User: How does a small helical binder grip a site where aromatic and aliphatic side chains lie beside acidic, polar loops? The target is a DUF2116 family Zn-ribbon domain-containing protein from Flavobacteriia.

Target sequence: MSSICKNCGTVIRGRVDKKYCDDSCRSSYHNNKYGDVTRTMRSTHRLLRRNWKILSHYYNNGATEVSYGLLHSEGFIPEYVTGVIVNESTVKYRCYEYTFEIDNEGCIHIDAGYEGY

Starting binder: SEEEEEREVEIYAVFAAHMAQLALRYSGLEMSEERLLKMFKRLAKEYGPEKAIRIFFKEVKKMIAENQ

Predicted structure:
């Protein structure tokens, strides 16, 4: 089991309850959360880019249906998407130009497109 | 092992609850992540986490449609 650093978003190896990479990350988190929106934007973008890279990898290699277990093993972080597209019968999640949805078989279907902008 | 099975269920449950809460919120519904987590774990205990994903999101889509 691994956890995610609250400051930089890097995967932390070791104890499940560890919240920061090191004392530097702990200090930065507390200094940043009340005053520096620029640092927060960078951290958020970095995690979104991680998800984007994972989705891009599977999409461009033709593996457009994957289990969530596989995405998780690659480091996918569900909290970081850029949008949600809800229609009467469909729900899609967006990470930049990629979308994914949970299909009728319970797999993650990855597509690329312009819908929902 | 039983520990590995519980870990897999937890991994899927966190994903399912979060994604469902986002979808419901975008549809104007508010449901706690805790309640969604309990709903998913009940299904995963009976059917396993992968089949539970299918059943769970079918129910989420139904809740969204009924709110329209």
């Amino acid at each position: 089991m691994s956890s995610i650093c609250k400051n930089c978003g890097t995967v932390i190896r070791g104890r499940v309850d560890k919240k920061y990479c090191d004392d530097s990350c702990r200090s930065s988190y507390h200094n940043n959360k009340y005053g520096d929106v620029t640092r927060t934007m960078r951290s958020t973008h970095r995690l979104l880019r991680r998800n984007w890279k994972i989705l891009s990898h599977y999409y461009n290699n033709g593996a457009t249906e994957v289990s969530y277990g596989l995405l998780h093993s690659e480091g996918f972080i569900p909290e970081y998407v850029t949008g949600v597209i809800v229609n009467e019968s469909t729900v899609k999640y967006r990470c930049y130009e990629y979308t994914f949805e949970i299909d009728n078989e319970g797999c993650i279907h990855i597509d690329a497109g312009y819908e929902g902008y | 092992s039983e520990e590995e099975e519980e870990r897999e269920v937890e991994i899927y449950a966190v994903f399912a609850a979060h994604m469902a809460q986002l979808a419901l919120r975008y549809s104007g519904l508010e449901m706690s992540e805790e309640r969604l987590l309990k709903m998913f774990k009940r299904l995963a205990k009976e059917y396993g986490p992968e089949k539970a994903i299918r059943i769970f999101f079918k129910e989420v889509k139904k809740m969204i449609a009924e709110n329209q």

Reply: It has to cover the oily surface while accommodating the polar rim. Here the binder's first helix lies across target Tyr68, Pro78 and Tyr93, and its third meets target Ile102 through Gly106. All structures and effects on binding here are model predictions, with no experiment behind them. Each mutant alters the binder and is compared with the parent sequence, the best design so far.

User: What does I11Y/F15I/F57E do?

Reply: Ile11 touches target Tyr68 and His72, Phe15 sits among target Tyr68, Pro78, Ile102 and Ile108, and Phe57 also meets Ile102. The mutant comes out far behind in the prediction, with no reliable pose. Reshaping two hydrophobic contacts and charging a third may all contribute.

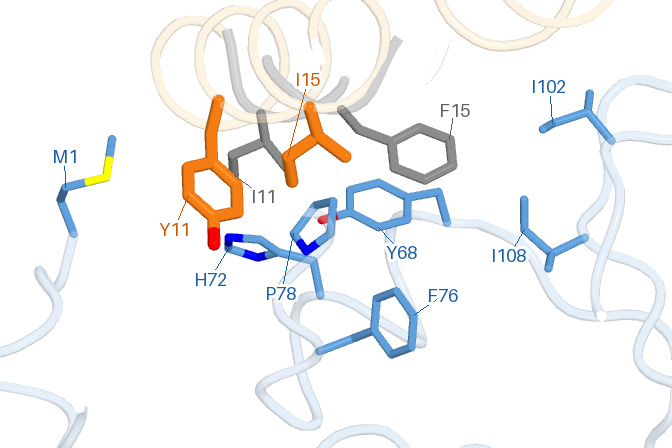
F15I and I11Y, overlaid on the parent's pose near target Tyr68, His72 and Ile102, with old side chains gray, new ones orange and target residues blue. The close-ups each come from a single predicted structure, whose polar contacts are dashed; some don't hold up in repeat predictions, and the text doesn't count them.

User: And H18T/I53D/F57L?

Reply: His18 rests on target Pro78 and Glu79, Ile53 on target Gly106, and Phe57 on target Ile102. The calculation strongly disfavors this set and cannot place it with confidence. An aspartate near target Glu105 could be repelled, but the changes are not separated.

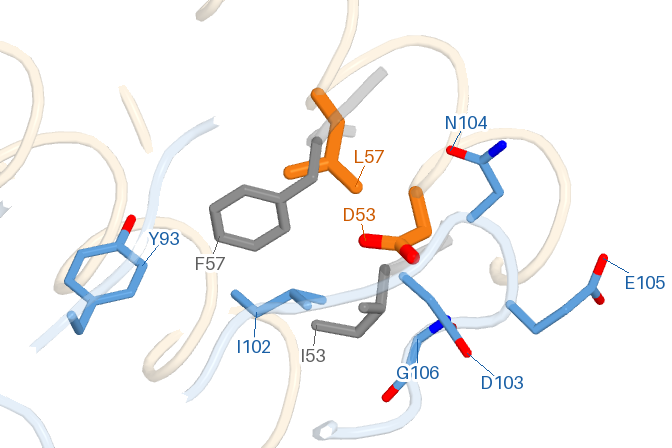
I53D and F57L beside target Ile102, Glu105 and Gly106.

User: What about K61R?

Reply: Lys61 hydrogen-bonds to the backbone of target Ile102. The prediction is essentially unchanged. Arginine keeps that bond and adds one to target Asn104, which apparently buys little. The parent retains lysine.

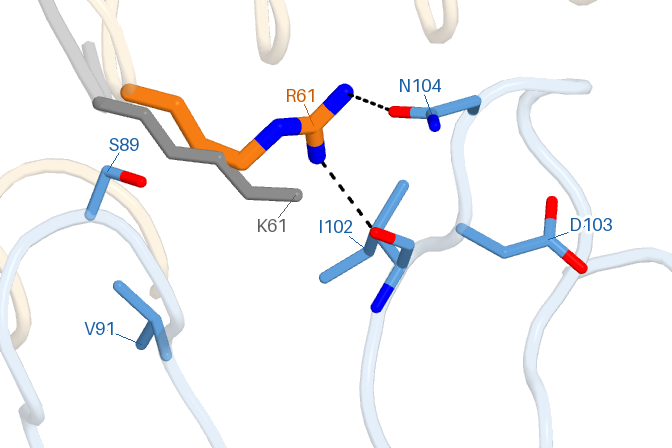
K61R with target Ile102 and Asn104.

User: Suppose the changes are I11L/K61R?

Reply: Ile11 lies against target Tyr68 and His72, while Lys61 bonds to the target's backbone. The modelled interface deteriorates sharply, leaving no dependable pose. Since K61R alone is neutral, suspicion falls on leucine, which branches differently from isoleucine.

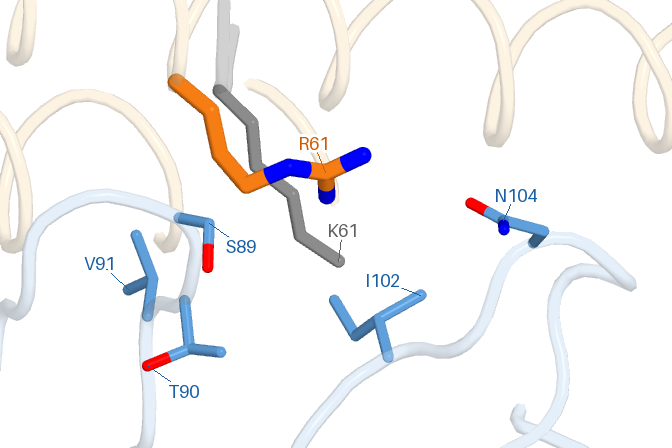
K61R near target Val91, Ile102 and Asn104.

User: How does H18I/K51E/F57L fare?

Reply: His18 contacts target Pro78 and Glu79, Lys51 has no lasting partner on the target, and Phe57 covers target Ile102. The combination is computed to be highly unfavorable. Ile18 keeps histidine's partners, but Leu57 only grazes target Ile102 through Asn104. Binder Tyr12 trades its hydrogen bond to target Gly69 for packing on Gly106, and binder Ala23 leaves target Val91, suggesting that the helix shifts.

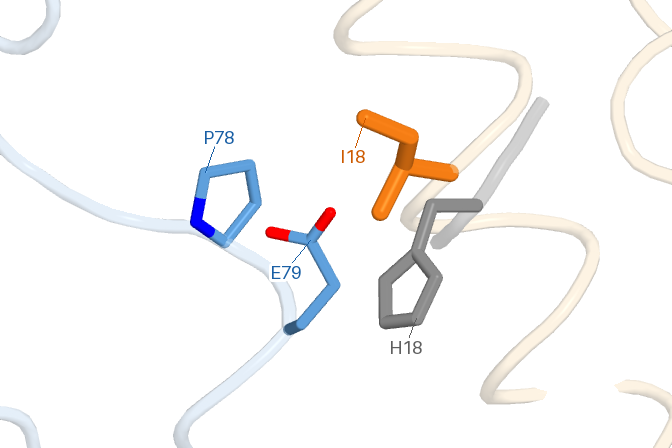
H18I against target Pro78 and Glu79.

User: What does F57L do alone?

Reply: It replaces the ring lying on target Ile102, and is expected to reduce affinity greatly. Leucine still reaches Ile102, yet binder Tyr12 and Ala23 lose the same contacts as in the previous mutant. In this parent, the smaller side chain may let the binder settle less well, which could also account for that previous result.

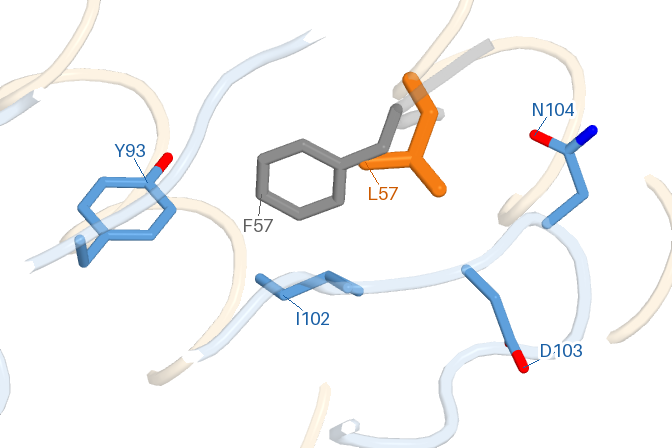
F57L beside target Tyr93 and Ile102.

User: And M19L?

Reply: Met19 nestles among target Pro78, Tyr93 and Phe100, with a backbone hydrogen bond to Tyr93. Leucine comes out well behind in the prediction. It keeps those contacts and adds target Tyr68, but binder Ile11 loses Tyr68 and binder Tyr12 loses target Gly69. A branched side chain probably cannot fit as flexible methionine does without displacing its neighbors.

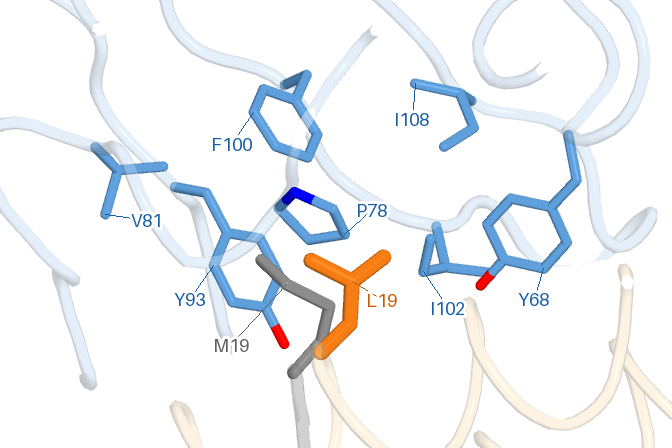
M19L among target Tyr68, Pro78, Tyr93 and Phe100.

User: What happens with S27E?

Reply: Ser27 just brushes target Val86. Glutamate is heavily disfavored by the calculation. It packs against that valine, while binder Ala23 loses target Val91 and binder Lys61 loses its backbone bond. A carboxylate pressed against hydrocarbon likely sheds water without compensation.

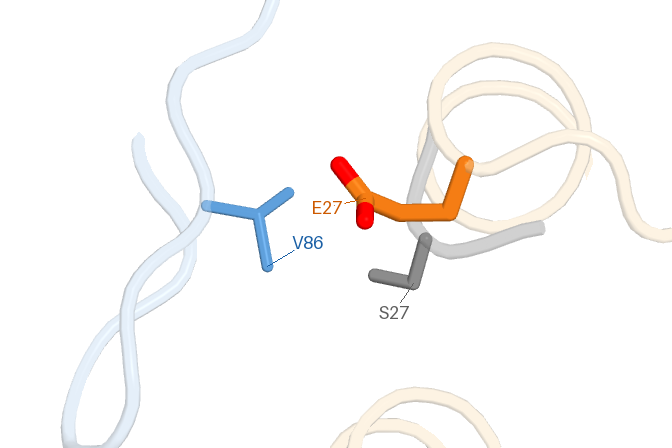
S27E next to target Val86.

User: What about R54V?

Reply: Arg54 lies along target Asn104 and Glu105. With valine, the modelled interface improves, and this becomes the parent sequence. Val54 keeps both partners, binder Ile53 gains target Ile102, and binder Lys61 gives up its bond to that residue. The added hydrophobic packing may help, though the contacts do not settle the cause.

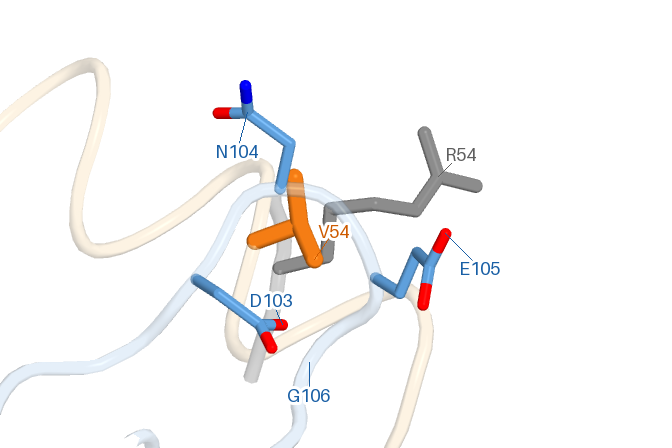
R54V alongside target Asn104 and Glu105.

User: How does I11L/Y26V/F57L compare?

Reply: Ile11 meets target Tyr68 and His72, Tyr26 meets target Val84, and Phe57 meets target Ile102. The mutant falls far behind in the prediction and has no trustworthy pose. Both leucine changes appear in earlier setbacks, so this says little about Val26.

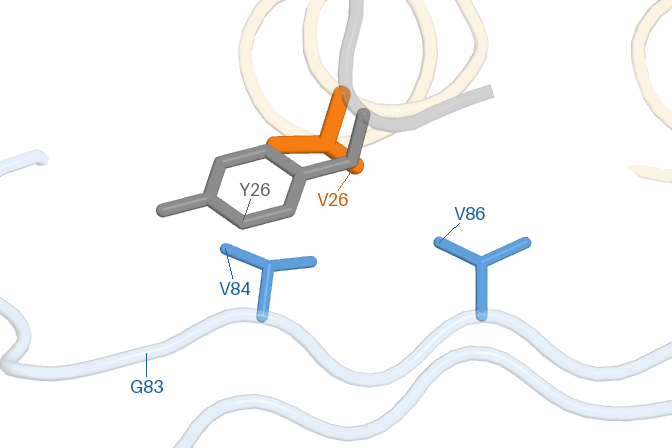
Y26V near target Gly83, Val84 and Val86.

User: And H18I/L22K/V54R?

Reply: His18 sits on target Pro78 and Glu79, Leu22 now only skims target Val81, Val84 and Tyr93, and Val54 touches target Asn104 and Glu105. The set is expected to enhance affinity and is carried forward. Ile18 and the restored Arg54 keep their positions' partners. Lys22 packs on target Glu79 and Val81 and hydrogen-bonds to the Glu79 backbone. A greasy stem with a charged tip plausibly suits this boundary, although Ile18 may share the credit.

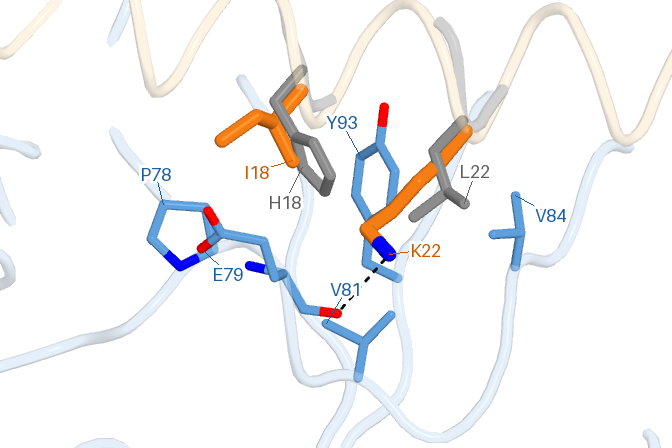
L22K and H18I by target Pro78, Glu79 and Val81.

User: What does Y26V/F57L do?

Reply: Tyr26 covers target Val84 and Val86, and Phe57 rests on target Ile102. The pair is favored by the calculation and joins the parent sequence. Val26 keeps both valines, Leu57 moves to target Asn104, and binder Met19 gains target Ile102. Binder Tyr12 again swaps target Gly69 for Gly106, so that swap alone cannot explain the earlier setbacks. The effect of Leu57 may depend on the residues at 18, 22 and 26, or Val26 may outweigh its cost.

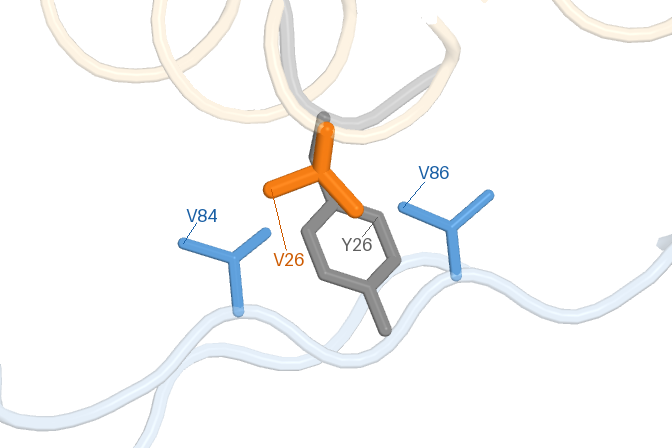
Y26V facing target Val84 and Val86.

User: What about K22H/V26L/L57A?

Reply: Lys22 bonds to the backbone of target Glu79, Val26 touches target Val84 and Val86, and Leu57 touches target Asn104. This mutant is computed to be very unfavorable, and its placement is uncertain. Histidine lacks lysine's reach and alanine offers little surface, but no single change can be blamed.

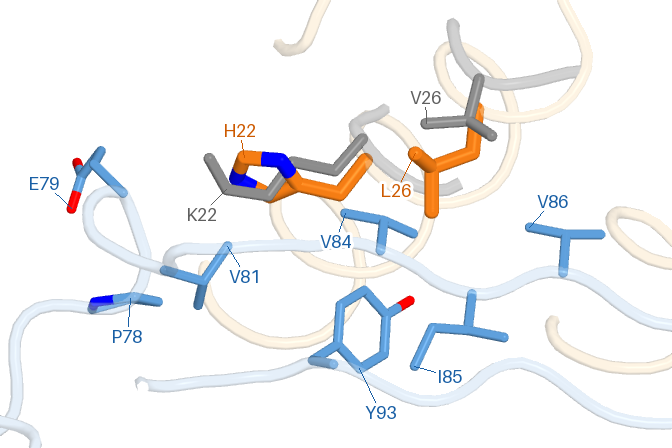
K22H and V26L, overlaid on the parent's pose near target Glu79, Val84 and Val86.

User: And F15R/M19W?

Reply: Phe15 and Met19 share target Pro78 and Ile102, within the aromatic patch of Tyr68, Tyr93 and Phe100. The modelled interface deteriorates severely, with no credible pose. Arginine probably buries a charge, and tryptophan may be too bulky.

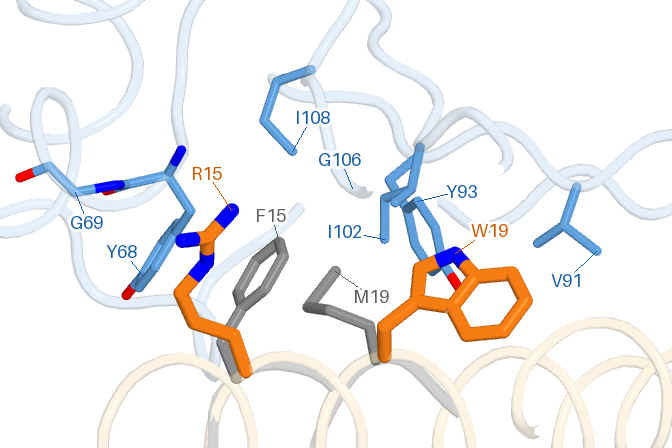
M19W and F15R, overlaid on the parent's pose near target Tyr68, Tyr93 and Ile102.

User: What does I11L do alone?

Reply: Ile11 spans target Tyr68 and His72. Leucine comes out behind in the prediction. It keeps His72 but loses Tyr68, suggesting that isoleucine's branch near the backbone helps it touch both rings.

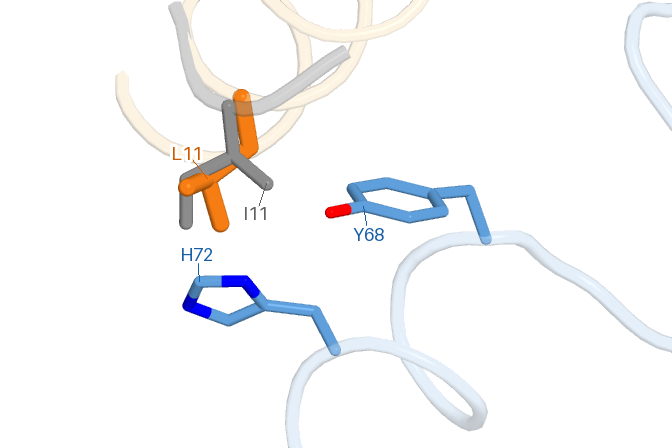
I11L with target Tyr68 and His72.

User: How about M19E/S27D?

Reply: Met19 lies among target Pro78, Tyr93, Phe100 and Ile102, while Ser27 lightly touches target Val86. The calculation strongly disfavors the pair and finds no convincing pose. Both changes put acids by nonpolar surface, a likely penalty.

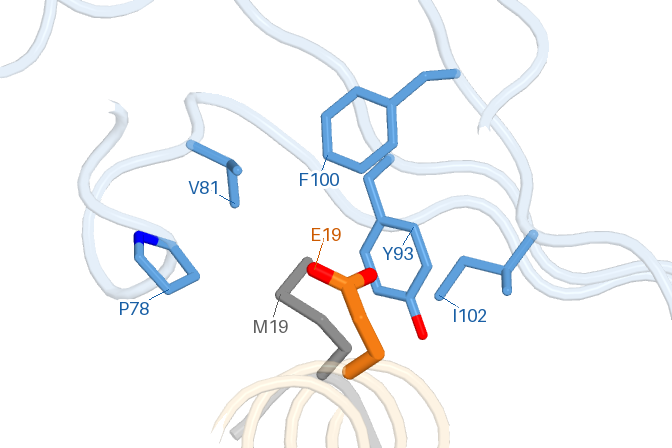
M19E, overlaid on the parent's pose among target Pro78, Tyr93 and Phe100.

User: Which design is best overall?

Reply: The one carrying H18I/L22K/Y26V/F57L, with arginine back at 54. It comes out far ahead of the start in the prediction, and its interface is modelled with confidence.

Final binder: SEEEEEREVEIYAVFAAIMAQKALRVSGLEMSEERLLKMFKRLAKEYGPEKAIRIFLKEVKKMIAENQ

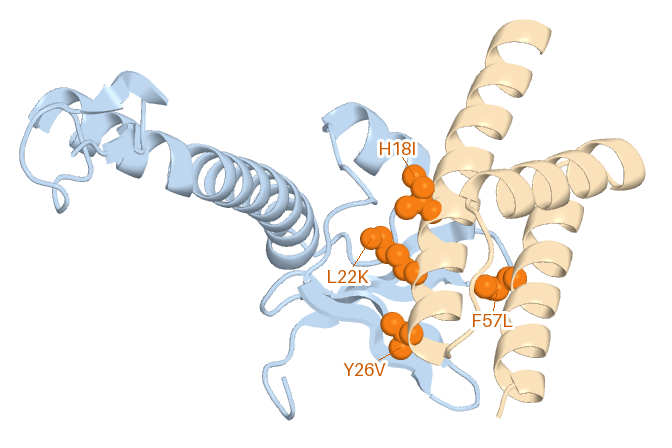
The final complex, with the target pale blue, the binder pale orange and side chains that differ from the start as orange spheres.

User: What does this target want from a binder?

Reply: The predictions favor a precisely shaped hydrophobic center: binder Ile11 across target Tyr68 and His72, Phe15 among target Tyr68, Pro78, Ile102 and Ile108, and flexible Met19 against target Tyr93 and Phe100. Phe15 is never varied alone, so its case is less direct.

Around that center, they favor binder Ile18 on target Pro78 together with Lys22 reaching the target's Glu79 backbone, and Val26 on the target's valines together with Leu57 by target Asn104. Each pair is supported only as a combination. Binder position 54 accepts valine or arginine, the latter forming a salt bridge with target Glu105 in the final model, and position 61 accepts lysine or arginine.

They argue against leucine at binder positions 11 and 19, acids at 27, and probably charge or extra bulk in the center. Shrinking Phe57 is disfavored in the starting binder, so that change needs judging alongside the rest of the interface.